Interviewer: What surface does the binder cover?

Designer: A mostly helical patch on a Clostridium TipAS antibiotic-recognition domain-containing protein, where aromatic and aliphatic side chains lie among polar and charged ones. The binder is a nanobody. All structures and binding effects here are computed, not measured.

Interviewer: These are the sequences, numbered sequentially rather than by an antibody scheme.

Target: MCPLLYTNTNNKEKWGDINQETSEIFKGFAELRNSDPGSEEVQELVRRWQKYITDNFYTCTNEILSGLGLMYVEDERFKENLDKNGEGTAKLMAEAIKIYCSK

Starting nanobody: QVQLQESGGGLEQAGDSLRLSCAASGLTSSINGMGWFRQAPGKEREFVAYINWDGSKTYYTNSVKGRFTISRDNAKNTVYLQMNSLKPEDTAVYYCAREYAPGKVDDEDFYDYWGQGTQVTVSS

Predicted structure:
């Protein structure tokens, strides 16, 4: 990929809140933190998170996503950050991702 | 382990341009996104710009949009910050950092390696 094609453009989407989607997804998991990790609502949040990473960071395969899910509970720094949205958010994300990636 | 070394800082006049470089060595970071942060005297370090692994996505804090451009050359393991139309409020120590995991691009918790910083001073 030639990086000259993707220097900052004055696209309206790029001028918006760069963390808005991430924050909405994390809060979504927090709202559902006592729910079944395999429920349709929680699994849709995992799909939305995977798509967001793919669209904005790098291609997020299920293998990569599975590794991220483990990190969310094994790395105290990330666990604490996620749990600022509500205690148990990281745990729900990890469990939901494990279910999602098993298919 | 990864080491990041910034260079290119200096003293400039308002309206001038300056280009910062961030060279990565050690384990390759070609799959990782990279960010620039800055810390002005007496202030907390703040996000400036982010670039993903292949350069296809970039994000900027509002105060630098349209003036600063982040880019990368993965063959050289180097990330750049082109700073145009400099203002005195751009005066700060500038740090590059390696993204550890996707998340909030302006949140230092998502970066695991940091350079030692390079001073940029802009006089009016």
């Amino acid at each position: 990929m030639c990086p000259l094609l993707y220097t900052n453009t004055n696209n309206k989407e790029k001028w918006g809140d760069i963390n808005q989607e991430t924050s909405e997804i994390f809060k979504g998991f927090a709202e559902l933190r006592n729910s079944d990790p395999g429920s349709e609502e929680v699994q849709e949040l995992v799909r939305r998170w995977q798509k967001y990473i793919t669209d904005n960071f790098y291609t997020c395969t299920n293998e990569i996503l599975s590794g991220l899910g483990l990190m969310y509970v094994e790395d105290e720094r990330f666990k604490e950050n996620l749990d600022k949205n509500g205690e148990g958010t990281a745990k729900l994300m990890a469990e939901a991702i494990k279910i999602y990636c098993s298919k | 382990q990864v080491q990041l070394q910034e260079s290119g800082g200096g003293l400039e006049q308002a309206g001038d341009s300056l280009r910062l470089s961030c060279a990565a060595s050690g384990l390759t970071s070609s799959i990782n996104g990279m960010g620039w942060f800055r810390q002005a005297p007496g202030k907390e370090r703040e996000f400036v710009a982010y670039i993903n692994w292949d350069g296809s996505k970039t994000y900027y804090t509002n105060s630098v949009k349209g003036r600063f451009t982040i880019s990368r050359d993965n063959a050289k393991n180097t990330v750049y910050l082109q700073m145009n139309s400099l203002k005195p409020e751009d005066t700060a120590v500038y740090y590059c950092a390696r993204e550890y995991a996707p998340g909030k691009v302006d949140d230092e918790d998502f970066y695991d390696y940091w350079g030692q910083g390079t001073q940029v001073t802009v006089s009016s």

How do they meet?

Designer: Mainly through the binder's CDR3, where P102 nestles against target I53, F57, Y58 and L68. CDR2 lies along target N56, F57 and Y58. Each candidate is compared with the parent, the best design so far.

Interviewer: Start with E108L + D109E in CDR3. E108 has no steady contact, while D109 touches target R77 and hydrogen-bonds to target N81.

Designer: Predicted affinity is lower. The model cannot place this candidate confidently, so there are no new contacts to read, and neither mutation can be blamed alone.

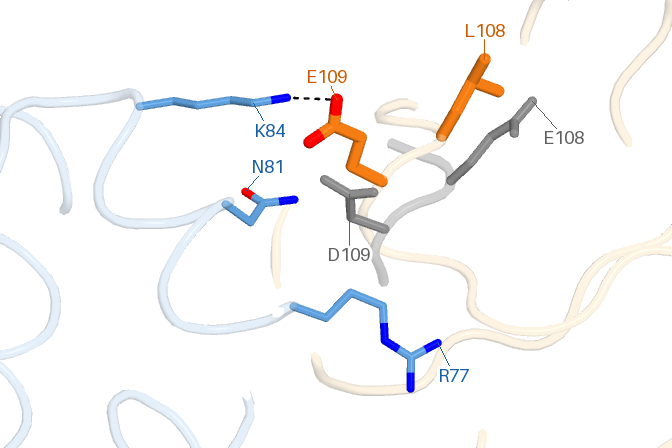
E108L + D109E near target R77, N81 and K84, with old side chains gray, new ones orange and target residues blue. Only one of the repeated predictions is pictured each time, with dashes for its possible hydrogen bonds; the text follows the consensus of the predictions, so the two can differ.

Interviewer: What about Y100->R? This CDR3 tyrosine rests against target M71 and F78.

Designer: The modelled interaction gets much stronger, and this becomes the parent. R100 keeps both contacts and adds a salt bridge to target D75. Arginine probably suits the spot because its long stem can lie against hydrophobic residues while its charged tip reaches the acid.

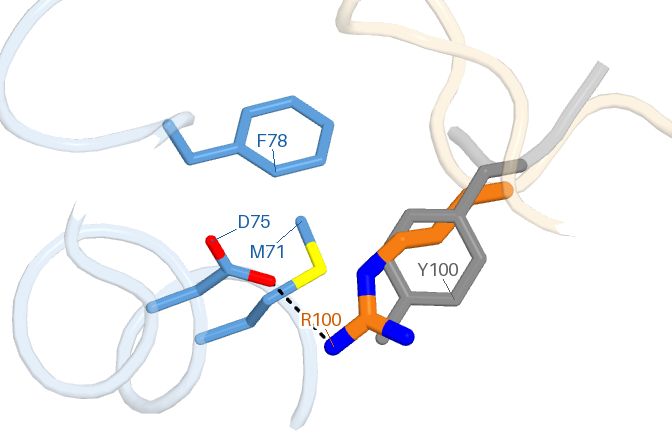
Y100->R with target M71, D75 and F78.

Interviewer: And D109->Y? In this parent, the aspartate has a salt bridge to target R77 and a hydrogen bond to target N81.

Designer: Predicted binding is far weaker. Tyrosine still touches R77 and hydrogen-bonds to it, but the charge pairing and the N81 bond disappear. A neutral hydroxyl seems a poor substitute for a carboxylate here.

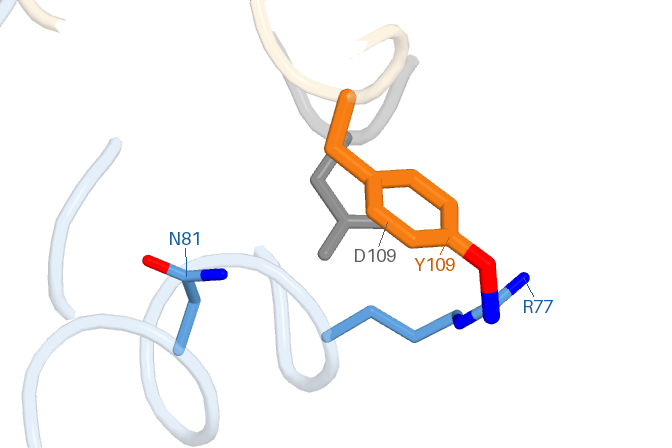
D109->Y with target R77 and N81.

Interviewer: Take G103P + D106T, both in CDR3. G103's backbone hydrogen-bonds to target T22, while D106 touches target I18 and bonds to target N19.

Designer: The pair is predicted to diminish binding sharply, and no reliable pose emerges. Proline restricts the backbone and lacks an amide hydrogen, while threonine removes a charge. Either could disturb the loop.

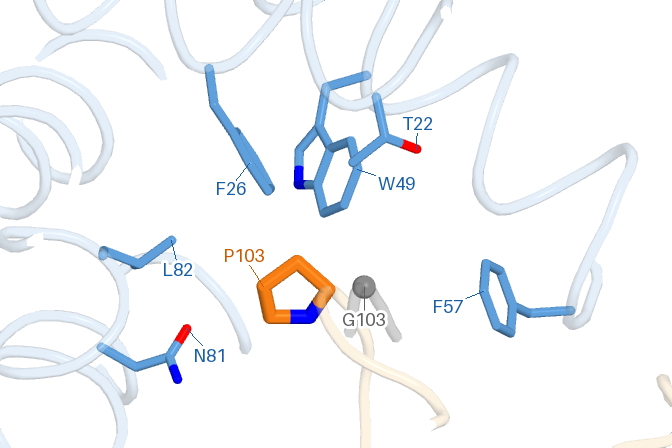
G103->P amid target T22, F26, W49, F57, N81 and L82.

Interviewer: How does D107->N fare? That CDR3 aspartate hydrogen-bonds to target N81.

Designer: The modelled interaction gets weaker. Asparagine only grazes N81, and although some contacts appear elsewhere, binder R100 loses its salt bridge to target D75. The two side chains are similar in size, so the charge may help hold the loop in position.

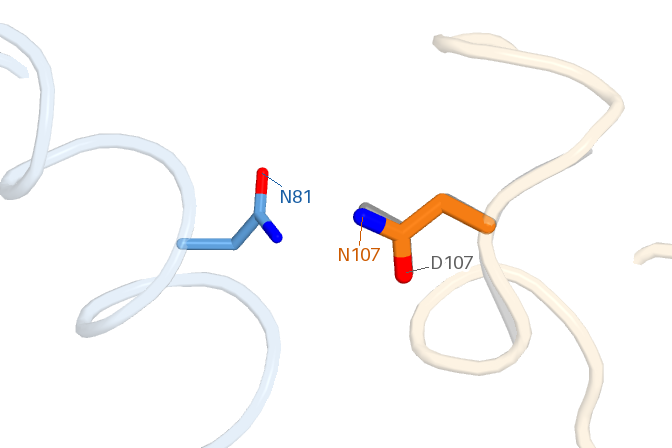
D107->N beside target N81.

Interviewer: Suppose D106->Y comes alone, replacing the aspartate that meets target I18 and N19.

Designer: Predicted affinity is lower. Tyrosine lies against target W15 and N19 without the hydrogen bond, and the binder shifts. CDR2 gains bonds to the target backbone, but binder K57 approaches the like charge of target K14, and V105 leaves target I18. The ring may be too bulky for the original seating.

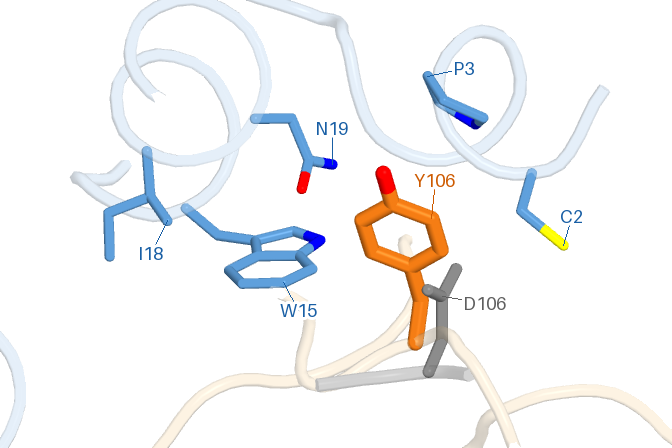
D106->Y with target W15, I18 and N19 among the residues shown.

Interviewer: What happens with F110->H? This CDR3 phenylalanine contacts target F26 and F78.

Designer: Predicted binding is much weaker, and the pose is too uncertain to interpret. Histidine is smaller and more polar, so it plausibly makes a poor partner for those hydrophobic rings.

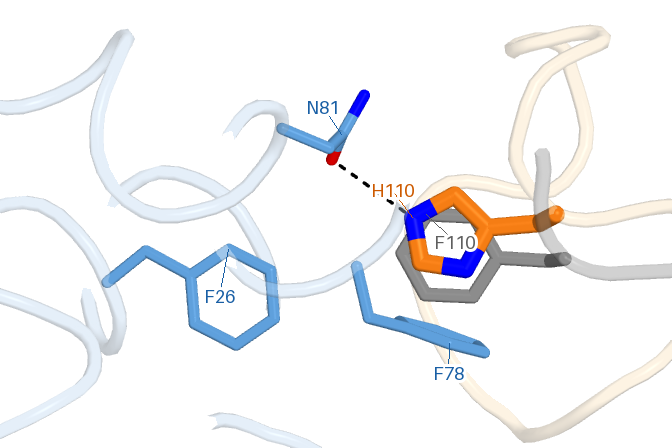
F110->H near target F26, F78 and N81.

Interviewer: Consider E99->T, where the CDR3 glutamate lies against target F57.

Designer: The modelled interaction gets far weaker. Threonine hardly reaches F57. Some hydrogen bonds rearrange, and binder R100 loses contact with target M71. A short, branched side chain probably cannot cover the ring as glutamate's longer one does.

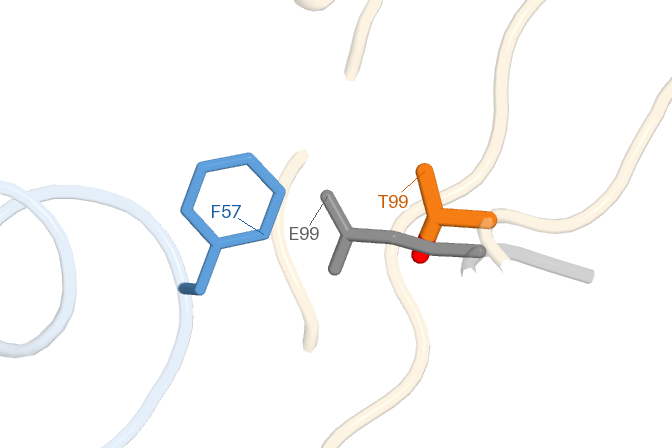
E99->T beside target F57.

Interviewer: Would D109->N behave differently from the tyrosine? It replaces the same links to target R77 and N81.

Designer: It too is predicted to diminish binding greatly. Asparagine merely brushes target R77, N81 and K84, with no salt bridge or hydrogen bond. Since it nearly matches aspartate in shape, the missing charge is the likely cause.

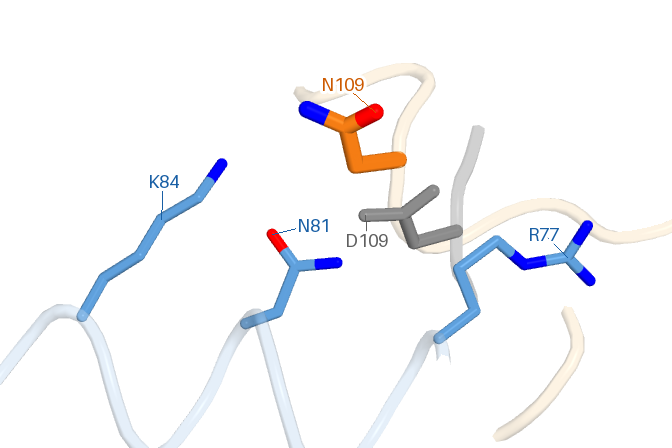
D109->N with target R77, N81 and K84.

Interviewer: And D109->W, putting a large ring where the acid holds target R77 and N81?

Designer: Predicted affinity is far lower. Tryptophan rests against R77 but makes neither polar link, and binder K104 loses its contacts with target F26 and N81. Extra surface apparently cannot replace the charge pairing.

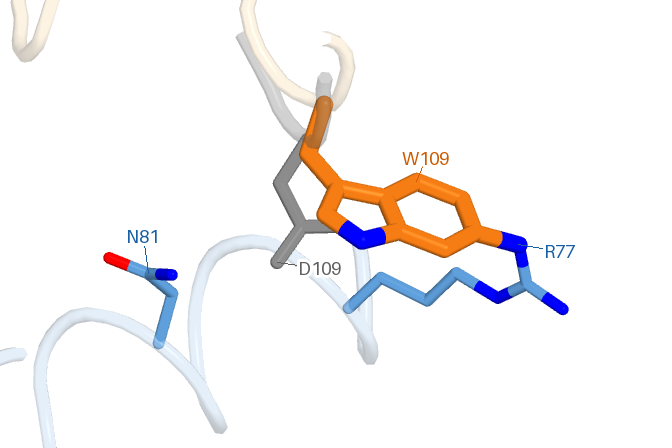
D109->W with target R77 and N81.

Interviewer: Over in CDR2, K57 touches target N56. What does K57->L do?

Designer: Predicted binding is much weaker. Leucine still touches N56 and nothing else visibly changes, so the contacts don't explain this one.

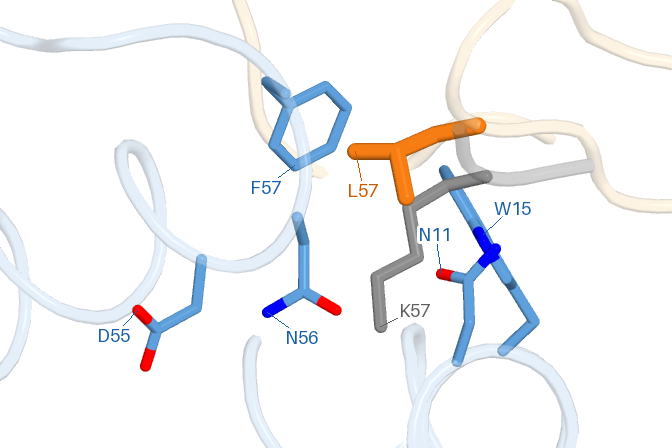
K57->L near target N11, W15, D55, N56 and F57.

Interviewer: Next is F110->Y, again changing the ring that meets target F26 and F78.

Designer: This is predicted to boost binding, and it joins R100 in the parent. Tyrosine keeps F78, gives up F26, and both touches and hydrogen-bonds to target N81, while binder K104 loses its own bond to N81. Unlike histidine, it retains a full benzene ring, which probably preserves the hydrophobic contact while adding a polar one.

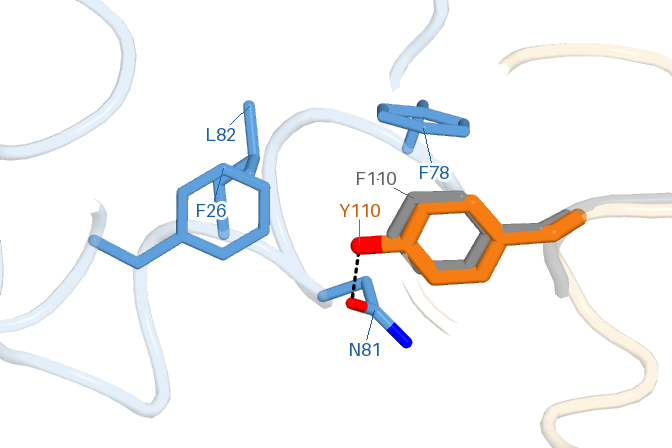
F110->Y with target F26, F78, N81 and L82.

Interviewer: How about K104->Y? This CDR3 lysine lies against target N19 and F26.

Designer: The modelled interaction gets weaker. Tyrosine spreads over target N19, T22, S23 and F26, but neighbouring G103 loses its backbone bond to T22. Fitting the ring may cost the loop more than the wider contact returns.

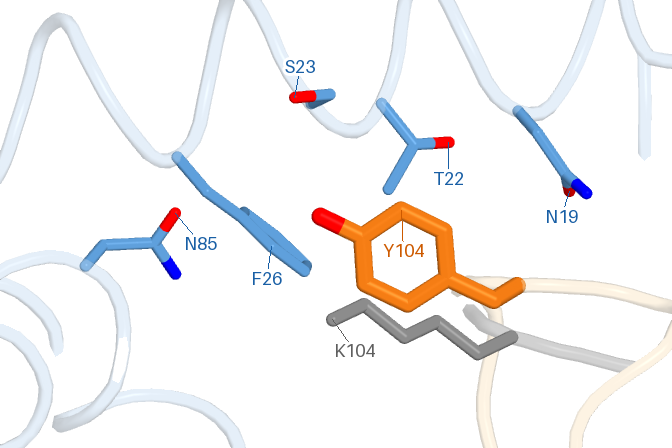
K104->Y with target N19, T22, S23, F26 and N85.

Interviewer: Now E99Q + V105I in CDR3. Both old residues touch target F57, and V105 also meets target I18 and bonds through its backbone to target N19.

Designer: Predicted affinity is higher, and both mutations carry forward. Those contacts all persist, though binder G103 loses its bond to target T22. Glutamine keeps glutamate's reach without the charge, and isoleucine may fill the space by I18 and F57 more fully. The contacts don't reveal which mutation helps.

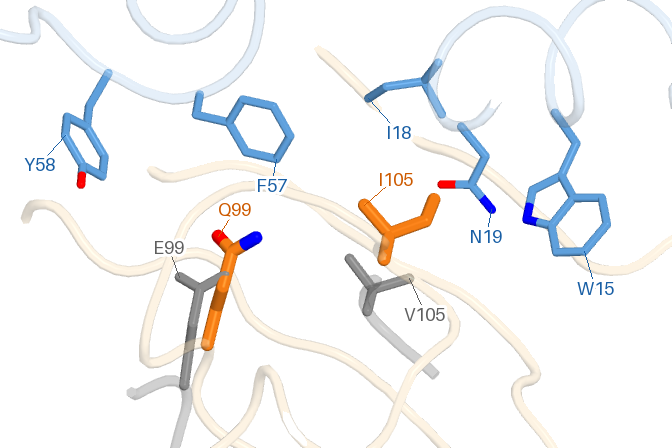
E99Q + V105I with target W15, I18, N19, F57 and Y58.

Interviewer: K104->Y returns on this parent, where the lysine only skims target N19, T22 and S23. What happens?

Designer: Predicted binding is essentially unchanged. Tyrosine again covers target N19, T22, S23 and F26. Perhaps it costs less now because the G103 bond is already gone. In neither background does the broader contact bring a predicted gain.

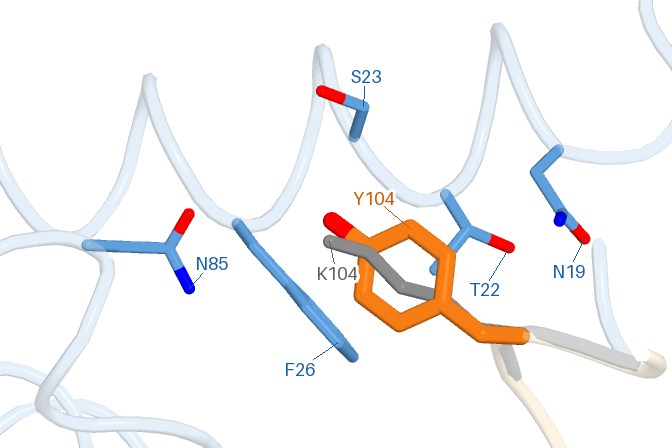
K104->Y in the newer parent, with target N19, T22, S23, F26 and N85.

Interviewer: Take W53L + R100Y. W53 in CDR2 leans on target Y58. R100 pairs with target D75, touches F78 and sits near the like-charged R77.

Designer: The modelled interaction gets much weaker. Leucine scarcely reaches target F57 and Y58. Tyrosine contacts target M71, R77 and F78 but cannot form the salt bridge, and binder D107 and D109 lose their bonds to target N81. That fits the earlier preference for arginine, though losing the tryptophan may also contribute.

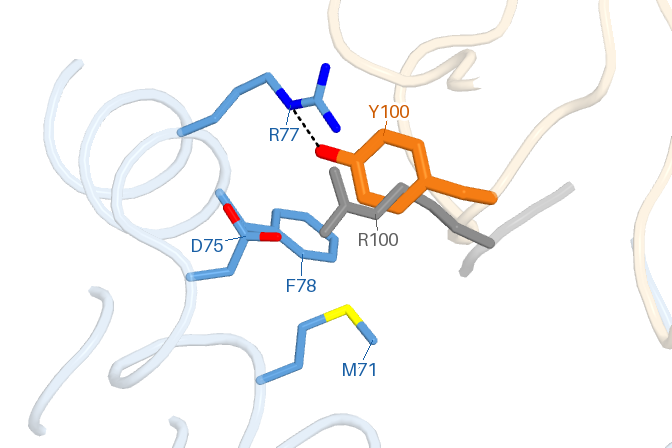
R100->Y with target M71, D75, R77 and F78.

Interviewer: What of I105L + D106L? I105 touches target I18 and F57, and D106 touches target W15. Both hydrogen-bond to target N19, I105 through its backbone.

Designer: Together they are predicted to diminish binding. The leucines keep the nonpolar contacts, but both bonds to N19 vanish, as does binder Y110's bond to target N81. New CDR2 bonds to the target backbone apparently don't compensate. Losing the hold on N19 is a plausible cause, though the two mutations can't be separated.

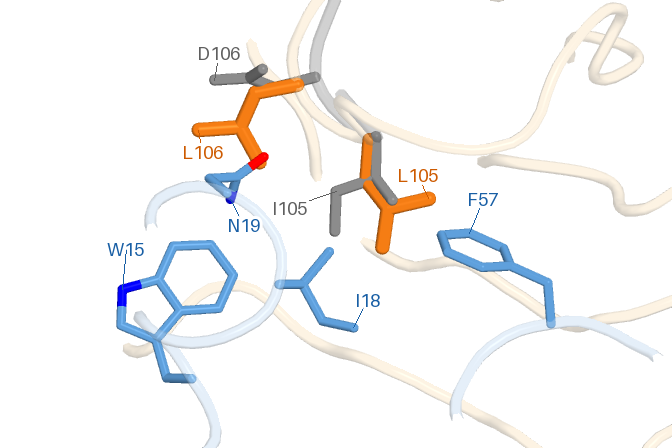
I105L + D106L with target W15, I18, N19 and F57.

Interviewer: And D109->E on its own? The aspartate still links to target R77 and N81.

Designer: Predicted affinity is lower, by less than the neutral replacements cost in an earlier parent. Glutamate keeps the R77 salt bridge, but both it and binder Y110 lack the hydrogen bond to N81. The charge seems to matter, and so does aspartate's shorter reach, which serves both partners.

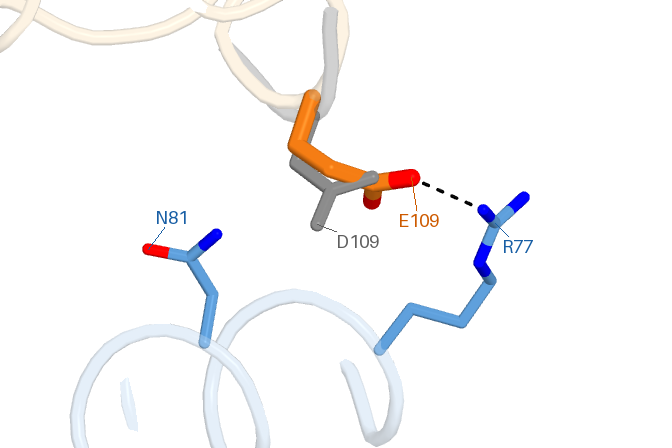
D109->E with target R77 and N81.

Interviewer: Consider I31V + N52H. I31 in CDR1 touches target Y58, while N52 in CDR2 just grazes target N56 and F57.

Designer: Predicted binding is far weaker. Histidine contacts F57 and hydrogen-bonds to its backbone, but valine has no steady contact, and binder W53 also comes off Y58. Uncovering Y58 may outweigh the new bond, although neither mutation is seen alone.

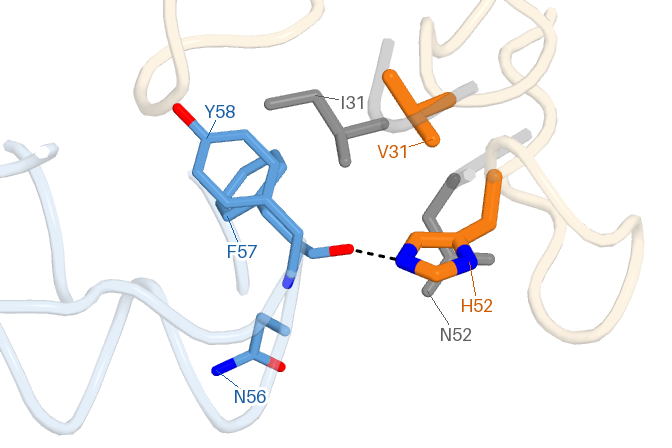
I31V + N52H with target N56, F57 and Y58.

Interviewer: Which design comes out best overall?

Designer: The one carrying E99Q + Y100R + V105I + F110Y, all in CDR3. Its predicted binding is far stronger than the starting nanobody's, and its interface is modelled with confidence.

Final nanobody: QVQLQESGGGLEQAGDSLRLSCAASGLTSSINGMGWFRQAPGKEREFVAYINWDGSKTYYTNSVKGRFTISRDNAKNTVYLQMNSLKPEDTAVYYCARQRAPGKIDDEDYYDYWGQGTQVTVSS

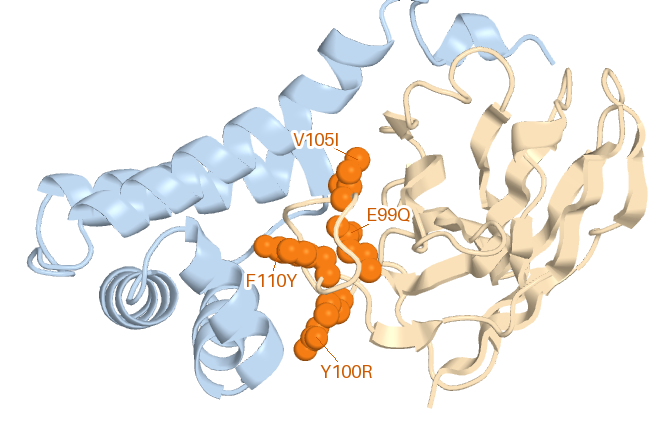
The whole final complex, with the target pale blue, the binder pale orange and side chains that differ from the start as orange spheres.

Interviewer: So what does this target want from a binder?

Designer: The predictions favor a covered hydrophobic centre with closely matched polar partners around it. Binder P102 sits against target I53, F57, Y58 and L68, supported by Y50 on F57 and by I31 and W53 on Y58. Glutamine at binder position 99 and isoleucine at 105, favored as a pair, also meet F57.

At the charged edge, the models prefer arginine at binder position 100 for target D75, and aspartate at 109 for target R77 and N81. They also favor aspartate at 107 for N81, tyrosine at 110 for F78 and N81, and aspartate at 106 for N19. Lysine at binder position 57 is preferred to leucine, for unclear reasons.

They argue against neutralizing those aspartates, lengthening the one at 109, or putting a short, branched residue at 99 or histidine at 110. Large rings at 104, 106 and 109 bring no predicted benefit. The favored changes keep the hydrophobic core covered and, at 100 and 110, add a polar group that has a target partner within reach.